# Substitutions in a nanobody designed against 4a-hydroxytetrahydrobiopterin dehydratase

The starting design was a 114-residue nanobody (VHH) with no well-defined placement on its target, the 4a-hydroxytetrahydrobiopterin dehydratase of Aliicoccus persicus. All structures and binding outcomes here were computed, not measured.

Target sequence: MSVMEQVKKLEDKDWVLKNDDLIVKKFTFENHLDGANFAKKVSVYAEAVIHHPEIRIGYKEVTVGWRTYSEDGLTEKDVAGAKATDRLFKVMF

Starting nanobody: QVQLVESGGGLVQVGGSLRLSCVVSGSTFSGYAVGWYRQAPGKRREMVADILPDGRTYYAGSVKGRFTISRDNAKKTSYLQMNNVKPEDTGVYYCRLFPFDDYWGQGTQVTVSS

A model of the two together, with the target as the first chain:
Amino acid sequence: MSVMEQVKKLEDKDWVLKNDDLIVKKFTFENHLDGANFAKKVSVYAEAVIHHPEIRIGYKEVTVGWRTYSEDGLTEKDVAGAKATDRLFKVMF
Amino acid sequence: QVQLVESGGGLVQVGGSLRLSCVVSGSTFSGYAVGWYRQAPGKRREMVADILPDGRTYYAGSVKGRFTISRDNAKKTSYLQMNNVKPEDTGVYYCRLFPFDDYWGQGTQVTVSS
């Protein structure tokens, strides 16, 4: 299954594909600290696999964007990152 | 309303240099990555360079060593310095502000002539 085929399946999980090179999802929280803690857990994953998303922490919101900048687009690492992000959210909340 | 306005395009001779600018208004700037993309007629729009909020830069292989992306957060501006230009650098150059929102400029034409 190609990277793009796997990305298409992530759209069913509310990941948004932008310009065929970026997948983004917004997560919402009951309180602000839950969002900050979630962002930290995503960052722990990113450090472990040495592949990092862009993360924005807004008030009771966290937006996570996966992209492989060195490959000018999306790779298997971004798909794995998106899946891990969803898994972390499900486990924590 | 967010606007991205590219400028600095034009005609440049092979081997020459050109500096493009992208000025952003109506939004914060410092928290976004900035990308430069280009599109030649009949081709897909391609990434040229990215600069992240923390200053890390990435380049397409075809422009590495010749192009330099930079940003000035105080002026809400990104620059693309194009050196040693080649015919394949011809196209419309767009700036992009991403990933939390995805804003695109209208583009500026660069034409490389012999």
């Amino acid at each position: 299954m190609s990277v793009m085929e796997q990305v298409k399946k992530l759209e069913d999980k509310d990941w948004v594909l932008k310009n065929d090179d970026l997948i983004v999802k917004k997560f919402t929280f009951e309180n602000h600290l839950d969002g900050a803690n979630f962002a930290k857990k995503v960052s722990v994953y990113a450090e472990a696999v040495i592949h990092h998303p862009e993360i924005r922490i807004g008030y009771k919101e966290v937006t996570v964007g996966w992209r492989t900048y060195s490959e000018d687009g999306l790779t298997e690492k971004d798909v794995a990152g998106a899946k891990a992000t969803d898994r972390l959210f499900k486990v924590m909340f | 309303q967010v606007q991205l306005v590219e400028s600095g395009g034009g005609l440049v001779q092979v081997g020459g240099s050109l500096r493009l600018s992208c000025v952003v208004s109506g939004s914060t700037f410092s928290g976004y990555a900035v990308g430069w993309y280009r599109q030649a007629p009949g081709k897909r729009r391609e990434m040229v360079a990215d600069i992240l909020p923390d200053g890390r830069t990435y380049y397409a292989g075809s422009v590495k060593g010749r192009f330099t992306i930079s940003r000035d957060n105080a002026k809400k501006t990104s620059y693309l310095q194009m050196n040693n230009v080649k015919p394949e650098d011809t196209g419309v150059y767009y700036c992009r502000l991403f990933p939390f929102d995805d804003y695109w400029g209208q583009g500026t034409q660069v034409t490389v002539s012999s």

Residues are numbered sequentially along each chain, not by an antibody scheme. Each mutant was made from the template, meaning the best design up to that point, and compared with it.

## 1. Y58→V

Relative to the template, Y58→V made the nanobody a poorer predicted binder. The substitution replaced a large aromatic side chain in CDR2 with a short, branched aliphatic one. Neither design could be placed reliably on the target, so no particular contact could be blamed.

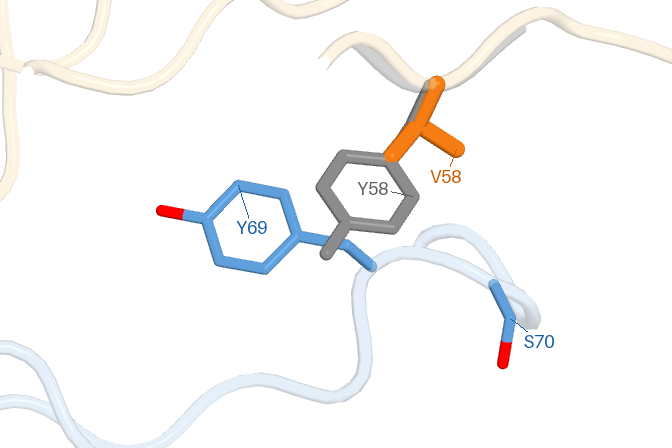
Y58→V with target Y69 and S70, showing the old side chain in gray, the new one in orange and target residues in blue. Here and below, any dashes link polar atoms that lie close in one sampled model; only those that persist from model to model count as bonds in the text.

## 2. Y58→R

Predicted binding after Y58→R was weaker. Arginine brought a long, flexible, positively charged side chain to the same CDR2 position. The placement remained uncertain, leaving no dependable contacts to interpret.

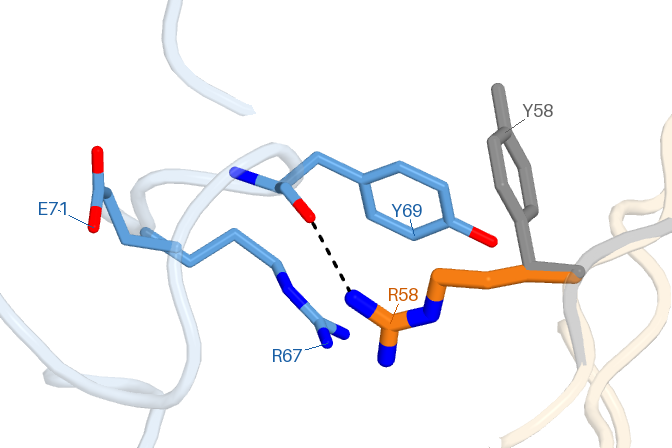
Y58→R with target R67, Y69 and E71, the old binder overlaid on the new pose.

## 3. R96→E

The R96→E mutant registered a loss in predicted affinity. It reversed a charge at the base of CDR3, but without a settled pose for either design, the loss could not be tied to a target residue.

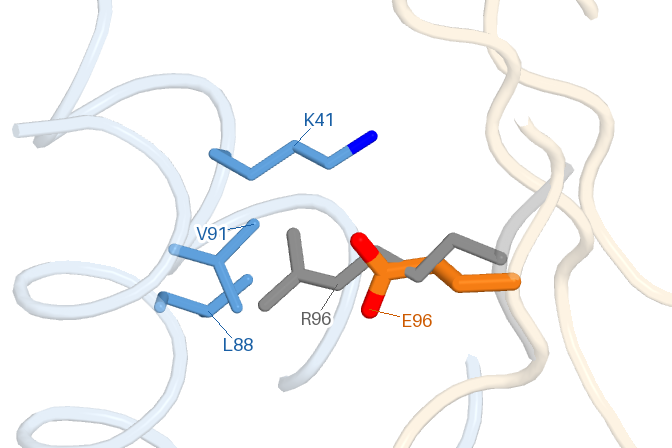
R96→E with target K41, L88 and V91, the old binder overlaid on the new pose.

## 4. D102→Y

With D102→Y included, the nanobody was expected to underperform the template. A small acidic residue late in CDR3 became a bulky aromatic one. Removing the charge in this way did not produce a defined binding mode.

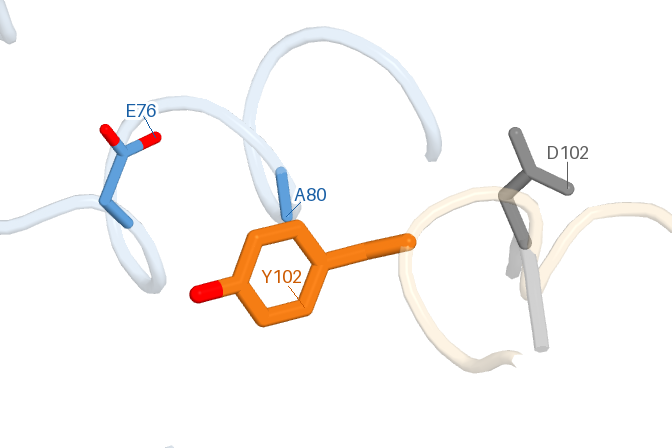
D102→Y with target E76 and A80, the old binder overlaid on the new pose.

## 5. L52→F

The L52→F mutant showed reduced binding in the model. This CDR2 position stayed hydrophobic but became larger and more rigid. The complex was as poorly defined as before, so the cause was unclear.

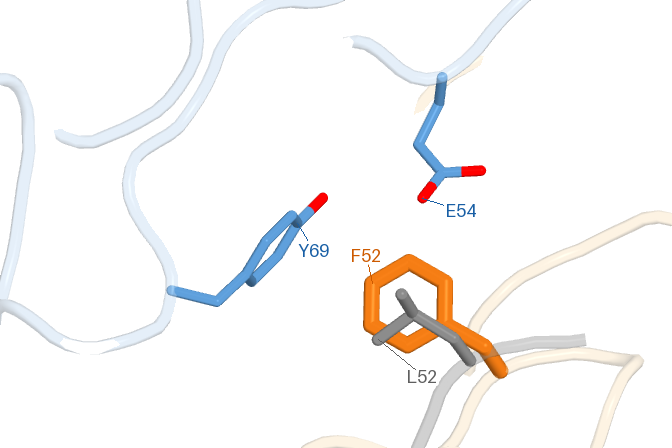
L52→F with target E54 and Y69.

## 6. Y32→G and R96→H

Together, Y32→G and R96→H made the nanobody a poorer predicted binder than the template. The first stripped an aromatic side chain from CDR1, and the second put a shorter, mostly neutral one into CDR3. No reliable pose emerged, and their effects could not be separated.

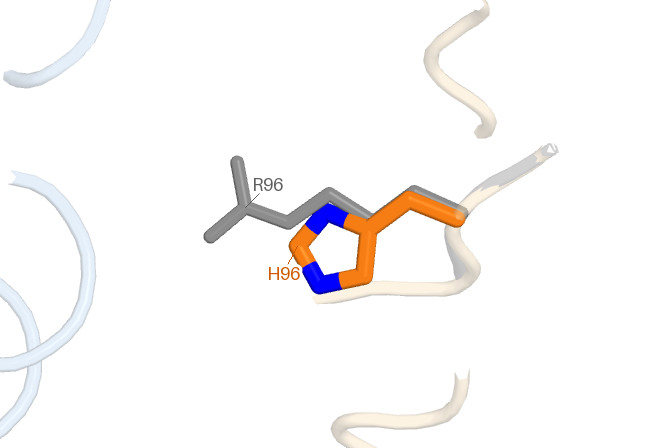
R96→H, the old binder overlaid on the new pose, with no target residue near enough to draw.

## 7. Y58→M

Modelled binding after Y58→M was weaker. Methionine kept some of the hydrophobic bulk of the CDR2 tyrosine, without its ring or hydroxyl. Again there was no trustworthy interface from which to read a reason.

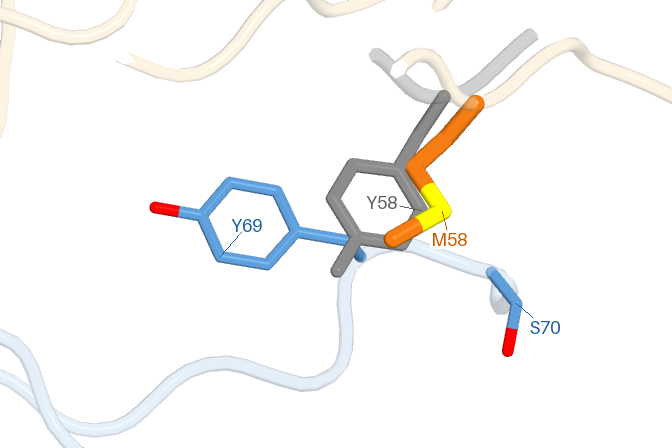
Y58→M with target Y69 and S70.

## 8. Y32→Q and F100→Q

The mutant carrying Y32→Q and F100→Q lost predicted affinity. Aromatic rings in CDR1 and CDR3 both gave way to polar amides. The nanobody still had no clear position on the target, and either substitution could have been responsible.

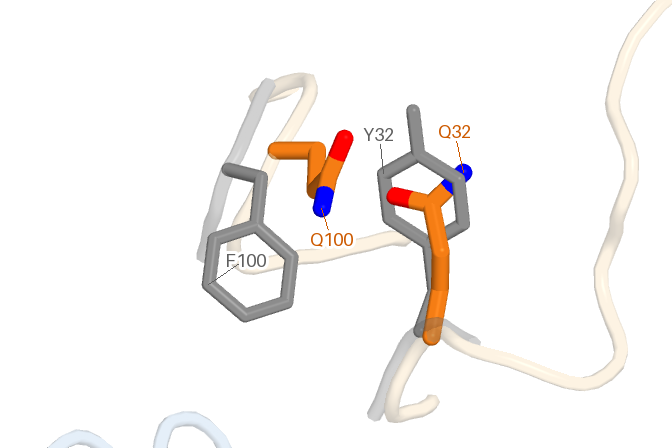
Y32→Q and F100→Q, the old binder overlaid on the new pose, with no target residue near enough to draw.

## 9. Y58→E

With Y58→E, the nanobody was predicted to bind less well than the template. A negative charge at this CDR2 position left the pose unresolved, as the hydrophobic and positive replacements had. The starting design remained the template.

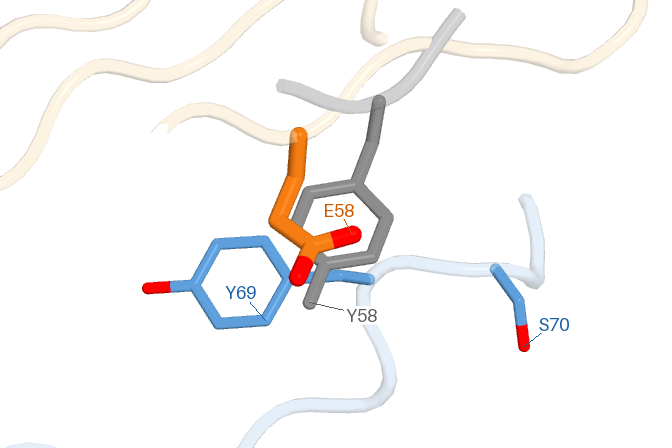
Y58→E with target Y69 and S70.

## 10. T28→I and D102→T

The mutant combining T28→I and D102→T showed improved predicted binding, and it became the template. The nanobody now adopted a defined pose, in which T102 of CDR3 formed a hydrogen bond to N19 in a target loop. I28, in CDR1, had no persistent contact with the target.

A small, neutral hydroxyl side chain may have suited the approach to N19 better than a charged aspartate or the bulky tyrosine tried earlier. Neither substitution was tested alone, however, so the gain belonged to the pair.

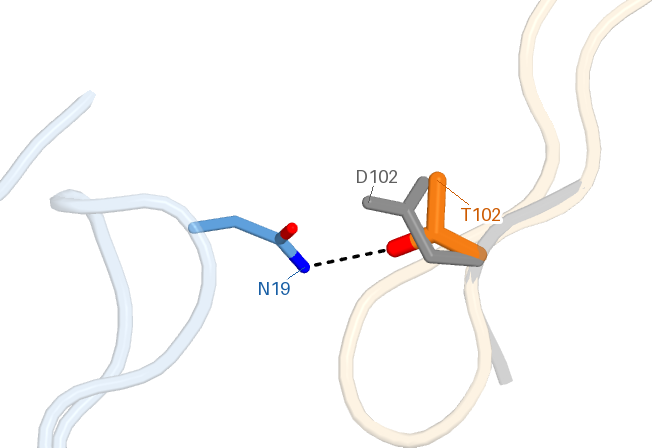
D102→T with target N19, the old binder overlaid on the new pose.

## 11. P99→R

Relative to the template, P99→R made the nanobody a far better predicted binder, and it was carried forward. The CDR3 proline had rested against target L22 and E54. Arginine gave up L22 but stayed against E54, adding a salt bridge to it and a backbone hydrogen bond to target R67. The charge pairing probably helped, as may the release of the backbone from proline's ring.

Elsewhere, binder Y37 lost its hydrogen bond to target D72, and binder F100 lost contact with target G65. Binder D50 was also no longer close to target D72, which may have eased repulsion between the two acids.

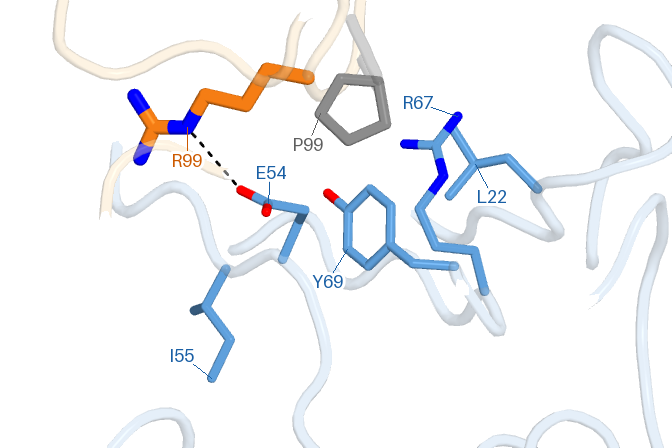
P99→R with target L22, E54, I55, R67 and Y69.

## 12. D50→E

Predicted binding after D50→E was weaker, so the template kept its aspartate. D50, in CDR2, had only grazed target Y69, whereas the longer glutamate lay against it. The added contact did not explain the decline, though pressing a carboxylate against an aromatic ring may have cost more in lost hydration than it returned.

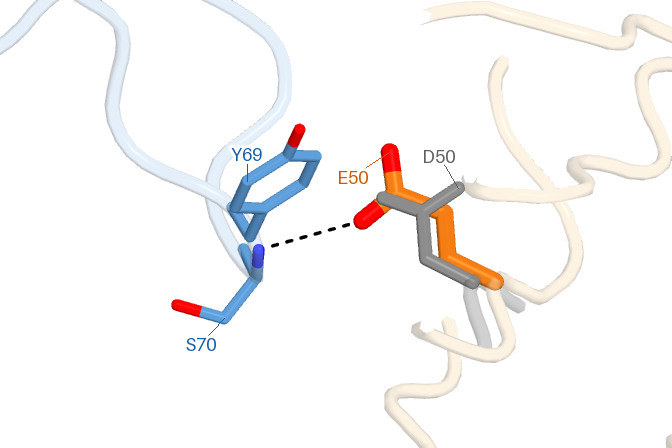
D50→E with target Y69 and S70.

## 13. R96→N

The R96→N mutant suffered a large loss in predicted affinity. In the template, R96 of CDR3 formed a salt bridge with target D21, despite lying near the like charge of target R67. With the short, neutral asparagine, the nanobody could no longer be placed reliably.

The salt bridge appeared to be worth more than any repulsion from R67. Glutamate and histidine, the latter in a double mutant, had also fared worse here, although before there was a defined pose.

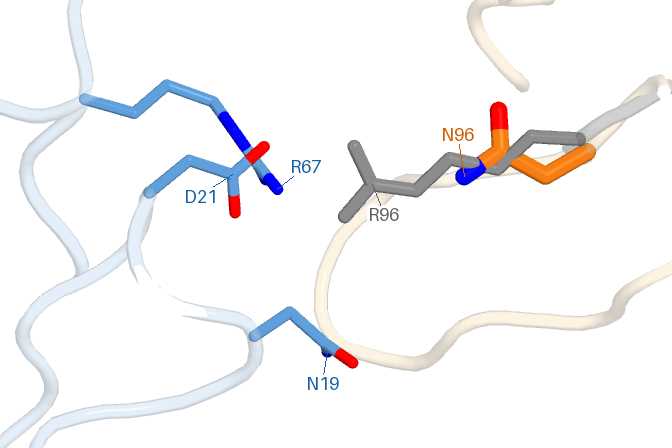
R96→N with target N19, D21 and R67, the mutant overlaid on the template's pose.

## 14. Y58→N

With Y58→N included, the nanobody was expected to outbind the template, and this mutant took its place. The CDR2 tyrosine had lain against target Y69 and S70, while asparagine touched only S70. In CDR3, F100 regained its contact with target G65.

A compact, neutral amide beside this target loop may have let the nanobody seat slightly differently. Small size alone was not an adequate explanation, since valine had been unfavorable. That substitution, like arginine, methionine and glutamate, had been made in the starting design, so the comparison was indirect.

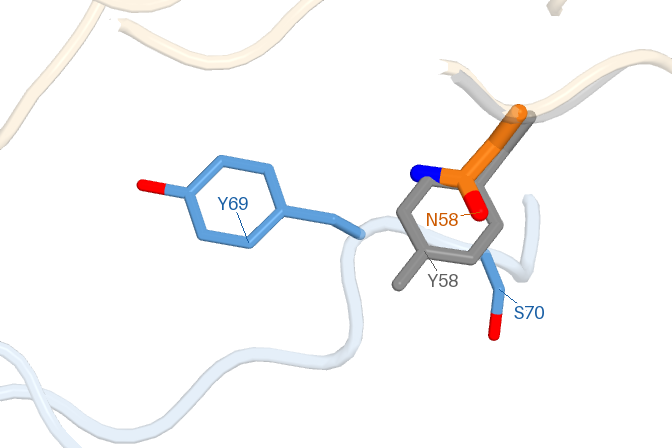
Y58→N with target Y69 and S70.

## 15. R56→E

The mutant with R56→E in the binder's CDR2 showed greatly reduced predicted binding and lost its defined pose. The arginine had made no lasting target contact, so direct interactions did not account for this. Reversing the charge may have disturbed CDR2 or made it less compatible with the acidic target loop containing E71 and D72.

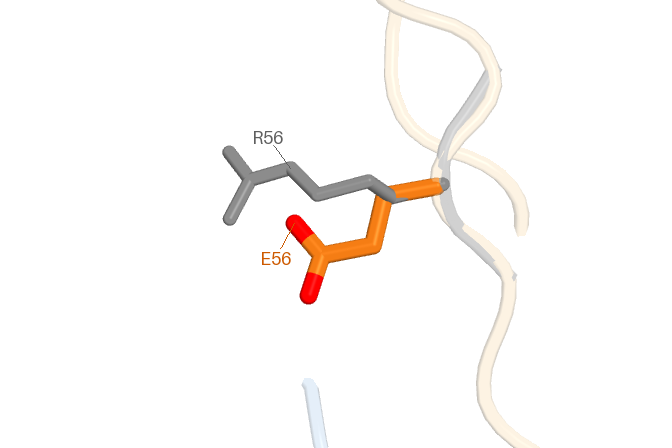
Binder R56→E, the mutant overlaid on the template's pose, with no target residue near enough to draw.

## 16. L52→F and F98→I

Relative to the template, L52→F with F98→I made the nanobody a far poorer predicted binder, with no dependable placement. L52 of CDR2 had leaned on target Y69, and F98 of CDR3 on both R67 and Y69.

Enlarging one side chain while taking the flat ring from the other probably spoiled their fit around Y69. L52→F alone had been unfavorable in the starting design, so the loss could not be assigned to F98→I alone.

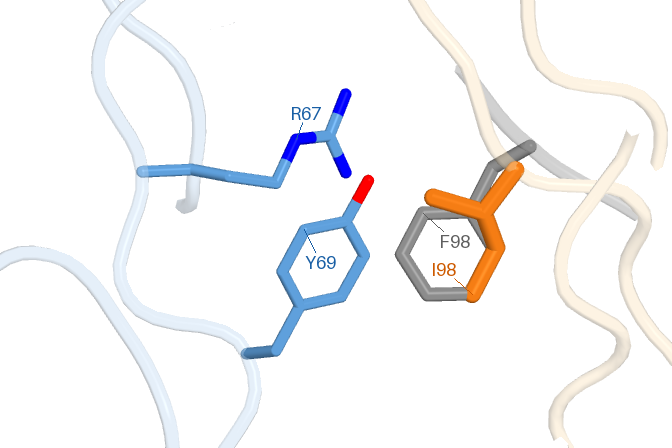
F98→I with target R67 and Y69.

## 17. V34→M

Modelled binding after V34→M was about the same, and the template was retained. Neither side chain at this CDR1 position engaged the target consistently, which fitted the lack of effect. Binder F100 lost its contact with target G65, suggesting that this contact mattered little by itself.

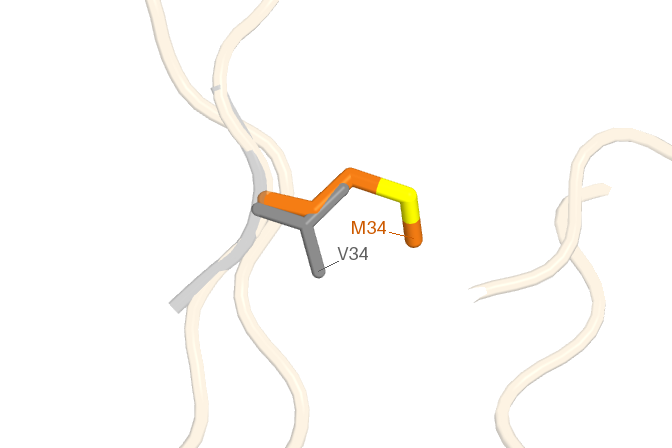
V34→M, with no target residue near enough to draw.

## 18. F100→R

The F100→R mutant incurred a large loss in predicted affinity, and its placement became uncertain. F100 of CDR3 had sat against the target's strands, touching V24, E54, I55, R56, T63, V64 and G65.

A flat, nonpolar ring could plausibly cover this patch in a way that a flexible, charged side chain could not, and target R56 may also have repelled the arginine. Glutamine here had likewise accompanied weaker predicted binding, though in a double mutant.

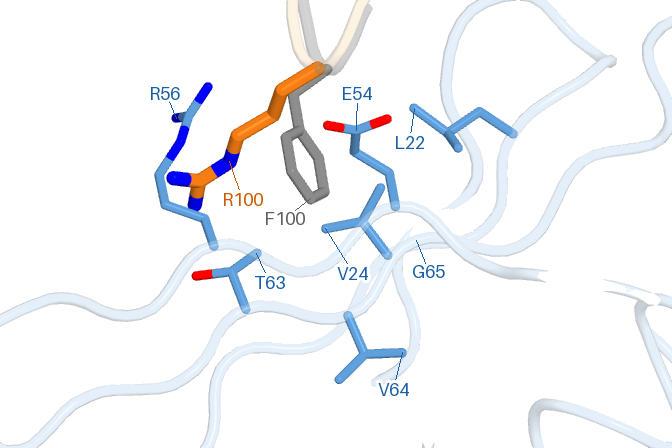
F100→R with target L22, V24, E54, R56, T63, V64 and G65, the mutant overlaid on the template's pose.

## The resulting design

The best design was mutant 14, carrying T28→I, Y58→N, P99→R and D102→T. It was predicted to bind far better than the starting nanobody, with moderate confidence in the modelled interface.

Final nanobody: QVQLVESGGGLVQVGGSLRLSCVVSGSIFSGYAVGWYRQAPGKRREMVADILPDGRTNYAGSVKGRFTISRDNAKKTSYLQMNNVKPEDTGVYYCRLFRFDTYWGQGTQVTVSS

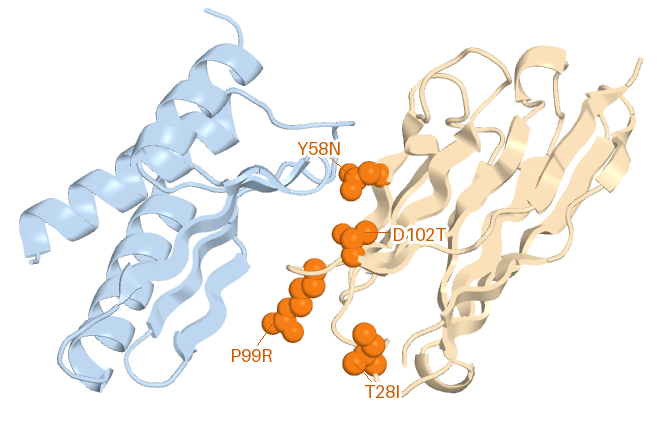
The whole final complex, with the target in pale blue, the binder in pale orange and side chains that differ from the start as orange spheres.

## What the predictions favored against this target

The predictions favored an interface carried mainly by CDR3. They supported an aromatic ring at binder position 100, covering the target strands around V24, I55 and V64, and arginines at 96 and 99, paired with target D21 and E54. Both arginines were tolerated near target arginines, R67 and R56 respectively. A small hydroxyl side chain at 102 reached target N19, although its benefit was never separated from that of I28.

Along the target loop from R67 to D72, the favored arrangement had binder F98 against R67 and Y69, with L52 and A33 also meeting Y69. A compact amide at binder 58 lay against S70. Framework M47 contacted target D72 and made a backbone hydrogen bond to it, though neither M47 nor A33 was varied.

The predictions argued against removing the positive charge at binder position 96, introducing one at 100, keeping proline at 99, lengthening the acid at 50 or enlarging L52, particularly together with loss of the ring at 98. They also disfavored an acid in place of binder R56, even though that residue had no stable contact with the target.